Student: The target is a bacterial DNA alkylation repair protein.

Target sequence: MINNIVSTYAFIKKGQVKDTFKIAEILLYDEHELINKAVGSWIREAGKKDREKLLAFLDQHGKSMPRVTLRMAIEKQDPEQRDYYMKLKP

Starting binder: SNVRVLIAFAFLLQAVRKEGNLSRKKKDKVSEIFARFMMEAMNNGGTVDRAFAKEQVRKIAEALGIDPEELVEKFEKVVEEEEEEEEQ

In silico complex, binder last:
Amino acid sequence: MINNIVSTYAFIKKGQVKDTFKIAEILLYDEHELINKAVGSWIREAGKKDREKLLAFLDQHGKSMPRVTLRMAIEKQDPEQRDYYMKLKP
Amino acid sequence: SNVRVLIAFAFLLQAVRKEGNLSRKKKDKVSEIFARFMMEAMNNGGTVDRAFAKEQVRKIAEALGIDPEELVEKFEKVVEEEEEEEEQ
């Protein structure tokens, strides 16, 4: 158990990324409700700094990401954009 | 700086999620520790106390039944390497 966790951690670290949206991508499909909400808030705040990168992230993940995460991530966007992304489905 | 601490935590959580020998209860406990830590970082404008982060890593190790000092050491190496890359 500990060797698997440590080995997985070291391997993932090799591919580490400095982009704040990457943090969201790493955690995006966690199943815990508190993580889903935290990730949504994180994406929203990161989008305030770089809206174009937010939209690219949503274009890539919006169909499959948890709905609560998506709803929180886009809550500061215009109504038309919110409707567009919420209607995306697998 | 503080983004790098969060990146290190994100990778740790992902590694825990991939561990097939962990119970759902242990994975949920780890997720709760991470969620609280992430929310505190956001509420403090992205500022993260490294000593507080290390305490959370110790709690995670204890919940998983693994050596806290070993996990803290690995975590600190990841954070240190992130800071070195920033300086470059």

Tutor: All structures and effects on binding here are computed predictions, not measurements.

Student: The first candidate makes Q14L and E81A in the binder. Q14 rests against target I12 and I26, and E81 forms a salt bridge with target K13. What is the impact on binding strength?

Tutor: Predicted binding strength increases, and both mutations are kept. L14 meets the same two isoleucines, while A81 has no lasting contact. Leucine probably suits those nonpolar neighbours better than a polar amide, though the mutations are not tested apart.

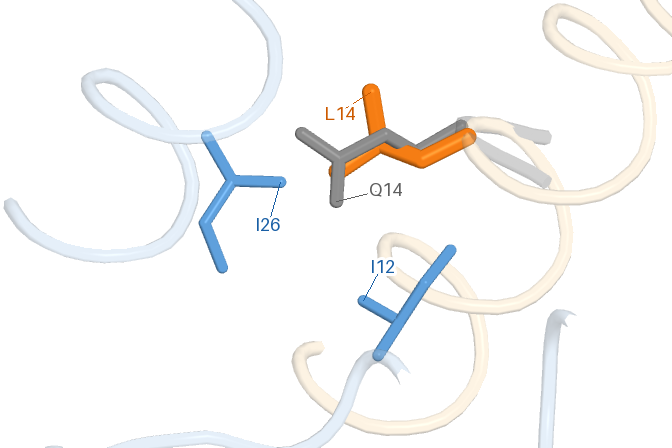
Q14L beside target I12 and I26, with the old side chain gray, the new one orange and target residues blue. In every panel, a dashed line is a polar contact in that particular model; some don't hold up in repeat predictions, and the text doesn't count them.

Student: Next come K18M and E85K. Binder K18 lies against target T8, and E85 grazes target G15 and Q16. How does this compare with the best design so far?

Tutor: It is predicted to bind far worse, so both are dropped. The model finds no reliable placement for the binder, leaving no new contacts to read. Reversing a charge near the target's K13 and K18 might cause repulsion.

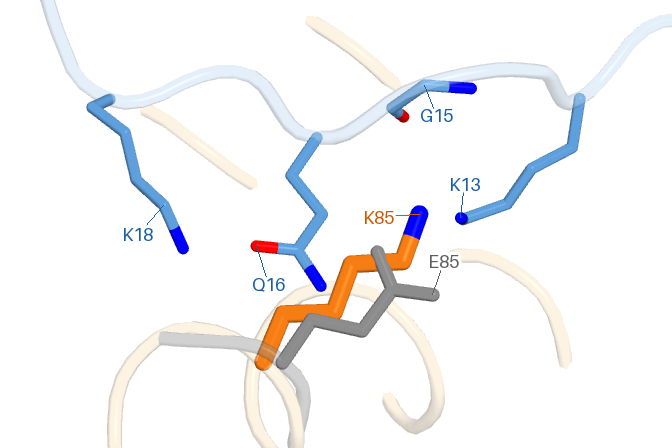
E85K laid onto the earlier pose, near target K13, G15, Q16 and K18.

Student: Binder I7 touches target V17 and I23, and E86 brushes target K18. Do I7R and E86D tighten or loosen the modelled complex?

Tutor: Neither, and they are not kept. R7 lies along target K18 and I23, and D86 forms a salt bridge with that lysine. Binder L6 and A10 lose contacts with target I23 and I26, respectively, so gains and losses may cancel.

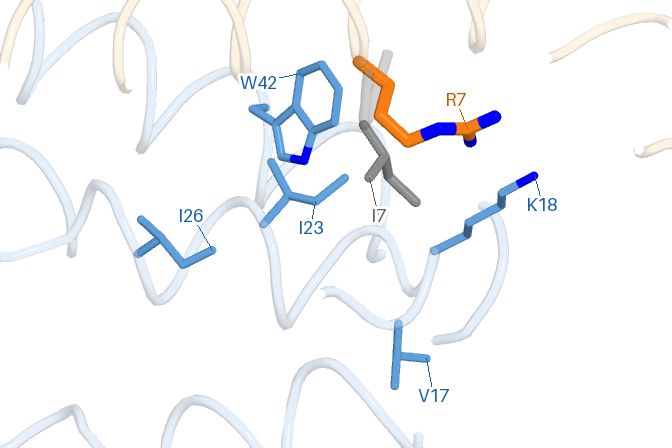
I7R among target V17, K18, I23, I26 and W42.

Student: Binder F11 sits against target Y9, I12, K13 and I26, and S31 against target H32 and I35. Could F11K with S31A give a tighter hold?

Tutor: Yes, a tighter hold is predicted, and both are carried forward. The binder shifts: K11 keeps only I26 and comes near the like-charged target K22, while A31 retains serine's partners. Binder R17 gains target I35, and binder A41 gains target W42. Alanine favors helices and suits a nonpolar neighbour, but the gain may belong to the new pose as a whole.

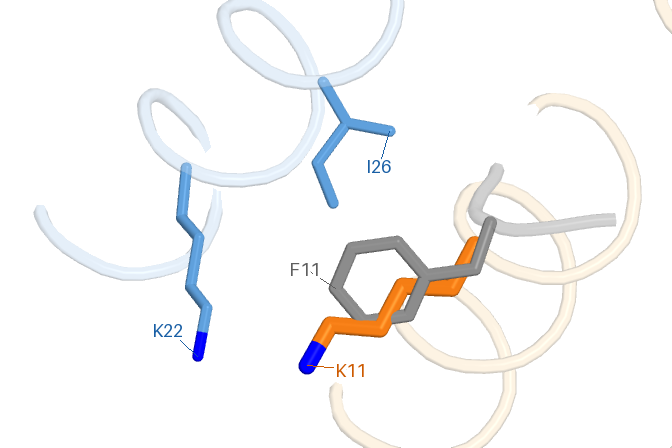
F11K near target K22 and I26, with the old binder laid onto the new pose.

Student: Binder A10 nestles against target I26 and L27, and A35 only skims target L34 and A38. What is the effect of A10P with A35D?

Tutor: Negative, and strongly so in the prediction. No dependable pose emerges, and both are discarded. Proline could disrupt the binder's first helix, and aspartate brings a charge to a nonpolar patch. Either might be enough.

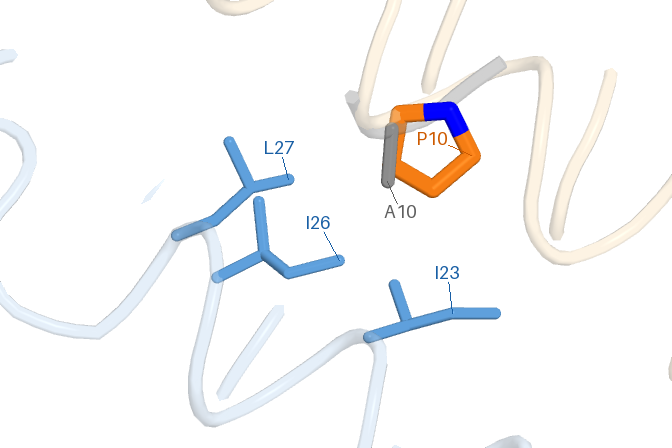
A10P beside target I23, I26 and L27.

Student: Binder I7 now contacts target D19, K22 and I23, while E32 scarcely reaches target L34. Is the variant with I7L and E32P predicted to be the better binder?

Tutor: No, it is predicted worse and set aside. L7 keeps K22 and I23, and P32 settles against L34. Elsewhere, binder E82 loses its salt bridge to target K22, and binder L13 leaves target L27. Proline may strain the second helix, though leucine could share the blame.

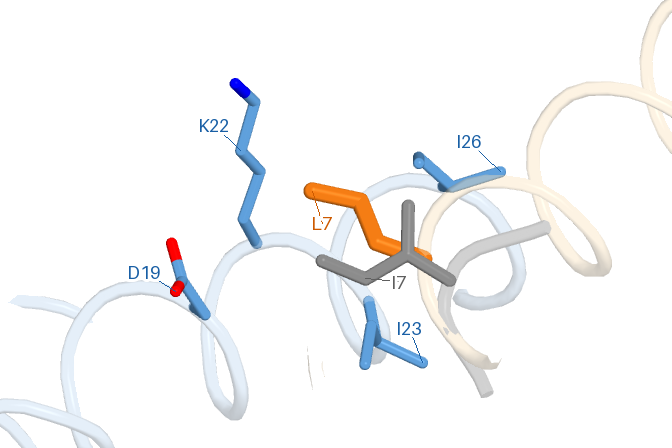
I7L beside target D19, K22, I23 and I26.

Student: Take I7V with R17Y. I7 has those same partners, and binder R17 touches target I35 and forms a salt bridge with target D30. What happens to binding strength?

Tutor: Predicted binding strength falls sharply, so neither stays. V7 reaches only I23, and Y17 leans on D30 without a salt bridge. A shorter side chain and a lost charge pair could both contribute, but their shares are unknown.

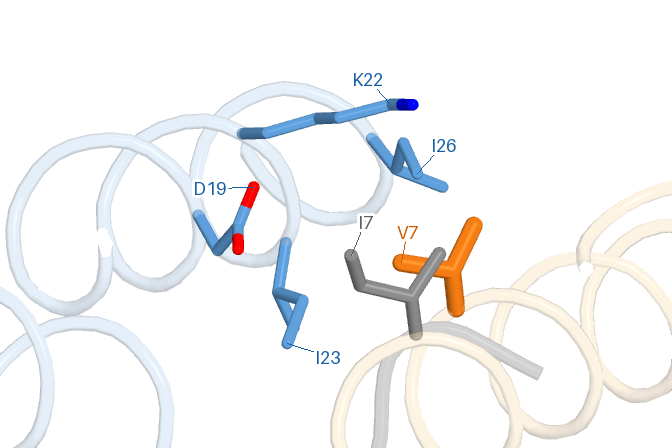
I7V beside target D19, K22, I23 and I26.

Student: Binder L6 meets target I23 and W42, and E32 is just within reach of target L34. Following L6V and E32A, how does the binder compare?

Tutor: It is predicted to bind better and becomes the best design so far. V6 keeps I23 with less contact to W42, and A32 still only grazes L34. Target L27 gains binder L14 and loses binder A10. These small changes do not clearly explain the improvement.

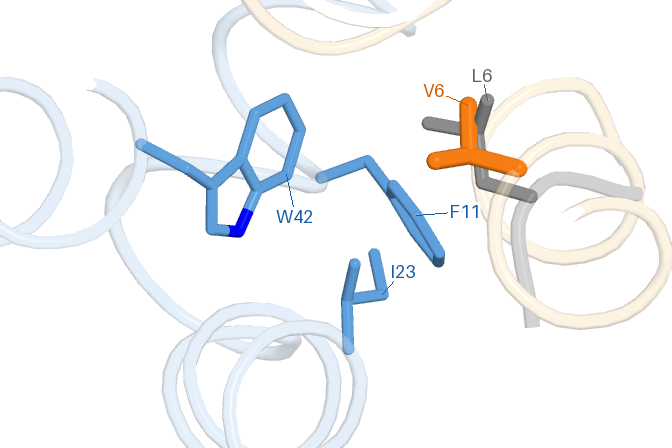
L6V near target F11, I23 and W42.

Student: On the binder's second helix, F34 covers target L27, I35 and A38, and M38 touches target A38 and W42. Do F34I and M38F tighten or loosen the complex?

Tutor: They loosen the modelled complex and are rejected. I34 holds only I35, while F38 reaches I23, L27 and W42. Binder L13 and L14 both lose target L27, so the rigid ring may be crowding the first helix away.

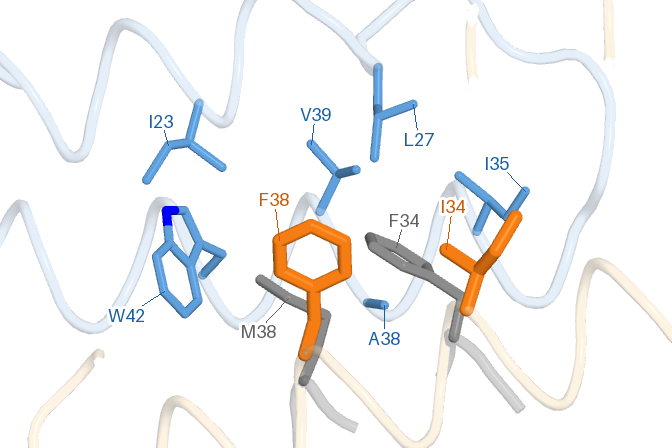
M38F and F34I among target I23, L27, I35, A38, V39 and W42.

Student: Binder K11 lies on target I26 near target K22, and R24 has no stable contact. Could K11V with R24K strengthen the hold?

Tutor: No, the predicted hold is looser, and both are dropped. The binder shifts, placing V11 against target T8, Y9 and I12, while K24 stays out of contact. Binder R4 loses its salt bridge to target D19. Phenylalanine at 11 also met Y9 and I12, so a nonpolar residue here may draw the binder toward a less favorable pose.

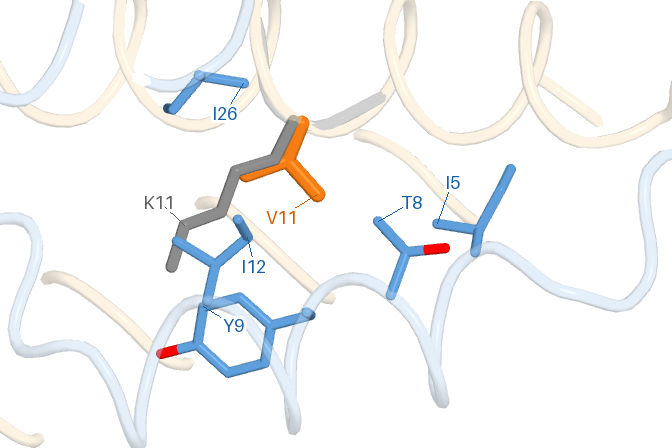
K11V with target I5, T8, Y9, I12 and I26, the old binder laid onto the new pose.

Student: Binder L14 rests on target I26 and L27, and A35 lightly touches target L34 and A38. What is the effect of L14I with A35P?

Tutor: Strongly negative in the prediction, so neither is kept. I14 retains both partners and P35 meets L34, so the contacts explain little. Proline lacks the backbone hydrogen that a helix needs and is the likelier culprit, although isoleucine is not cleared.

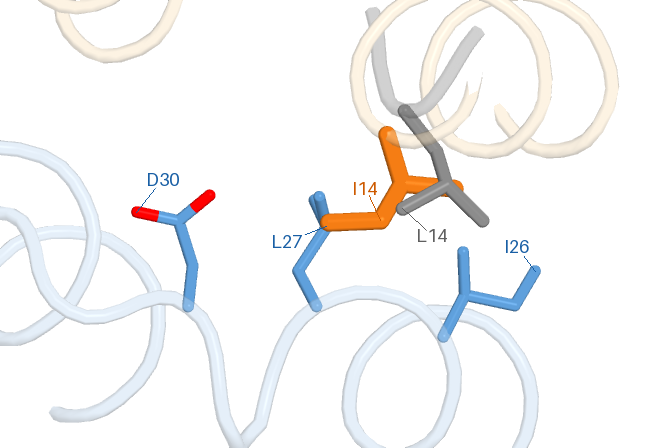
L14I beside target I26, L27 and D30.

Student: Binder L13 touches target L27, and F34 spans target L27, I35 and A38. Is the candidate with L13Y and F34L predicted to bind better?

Tutor: Yes, predicted better, and both are adopted. Y13 keeps L27, adds I35 and D30, and makes a hydrogen bond to D30. L34 holds L27 and I35, while binder M38 gains target L27 and V39. Tyrosine seems suited to this boundary between nonpolar and charged surface, and leucine may leave M38 more room.

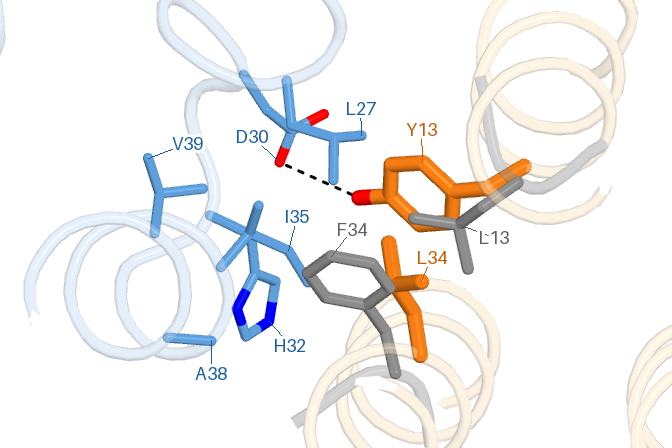
F34L and L13Y among target L27, D30, H32, I35, A38 and V39.

Student: Binder I7 sits against target K22 and I23, and M42 against target S41, W42 and E45. How do I7M and M42I affect binding strength?

Tutor: Predicted binding strength is about the same, and the best design so far stands. Both new side chains keep their predecessors' partners, which suggests some latitude in nonpolar shape at these positions.

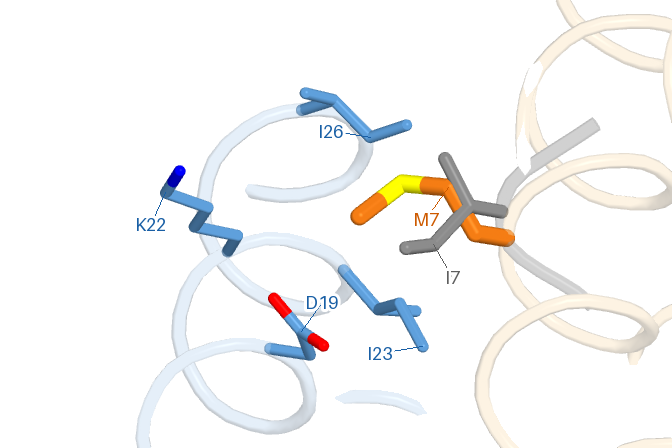
I7M beside target D19, K22, I23 and I26.

Student: Now M42I, at that same site, is paired with R17E. Binder R17 has its salt bridge to target D30. How does this candidate compare?

Tutor: It is predicted to bind comparably and is not adopted. I42 again keeps methionine's partners, while E17 makes no steady contact. The salt bridge therefore looks dispensable here, perhaps because binder Y13 also engages D30. Its loss alone may not explain the earlier result with R17Y.

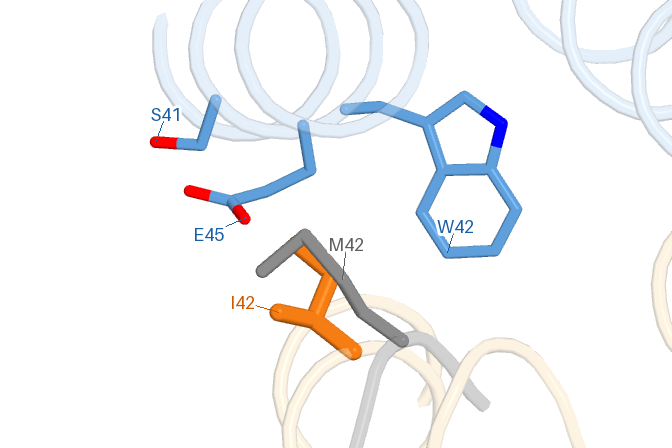
M42I beside target S41, W42 and E45.

Student: Binder A10 touches target L27, and K27 skims target H32. Do A10S and K27A tighten or loosen the complex?

Tutor: Neither; the modelled hold is much the same, so they are left out. S10 still meets L27, and A27 remains at the fringe of H32. Serine is probably small enough to fit alanine's space.

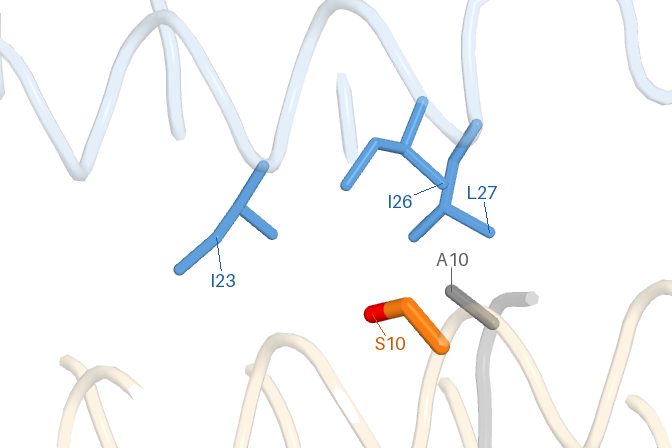
A10S beside target I23, I26 and L27.

Student: Binder L14 lies on target I26 and L27, and D28 makes a hydrogen bond to target H32. Could L14M with D28T give a tighter hold?

Tutor: No, the predicted hold stays similar, and neither is carried forward. M14 keeps L27 but loses I26, while T28 preserves the hydrogen bond and also rests against H32. A neutral hydroxyl apparently can stand in for the acid.

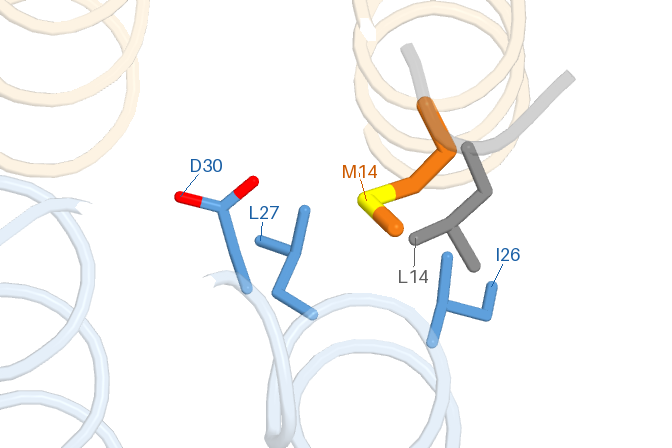
L14M beside target I26, L27 and D30.

Student: Binder A10 contacts target L27, and T47, in a loop, brushes target Q16. What do A10L and T47H do to binding?

Tutor: Their predicted effect is negative, and both are dropped. L10 reaches target I23 and L27, while H47 has no lasting contact. The binder shifts, separating its V6, Y13 and L14 from target W42, I35 and L27, respectively. Leucine may be too bulky where alanine and serine fit.

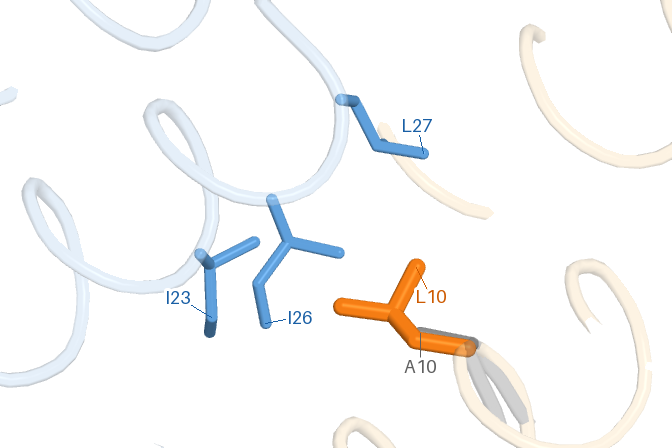
A10L near target I23, I26 and L27, with the old binder laid onto the new pose.

Student: Which design is best overall?

Tutor: The one carrying L6V, F11K, L13Y, Q14L, S31A, E32A, F34L and E81A. It is predicted to bind far better than the start, with a confidently modelled interface.

Final binder: SNVRVVIAFAKLYLAVRKEGNLSRKKKDKVAAILARFMMEAMNNGGTVDRAFAKEQVRKIAEALGIDPEELVEKFEKVVEAEEEEEEQ

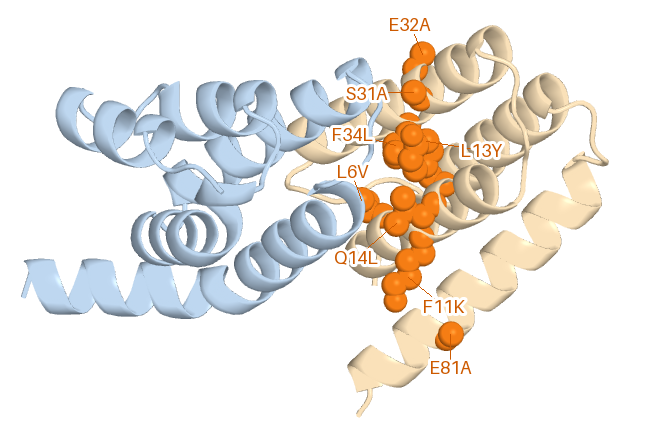
The final complex, with the target pale blue, the binder pale orange and side chains that differ from the start as orange spheres.

Student: What does this target want from a binder?

Tutor: The predictions favor two helices covering the target's nonpolar I23, I26, L27, I35 and W42, though every mutation is judged in a pair. On the binder's first helix, that means valine at 6, isoleucine or methionine at 7, a small residue at 10, lysine at 11, tyrosine at 13 reaching target D30, and leucine or methionine at 14. On the second, they favor alanine at 31 and 32, leucine at 34, methionine at 38, and methionine or isoleucine at 42.

Around the edge, binder R4 pairs with target D19, binder E82 and E85 pair with target K22, and a hydrogen-bonding side chain at binder 28 meets target H32. The predictions argue against proline in these helices, bulk at 10 or 38, and nonpolar residues at 11, and they suggest caution with aspartate at 35 or lysine at 85.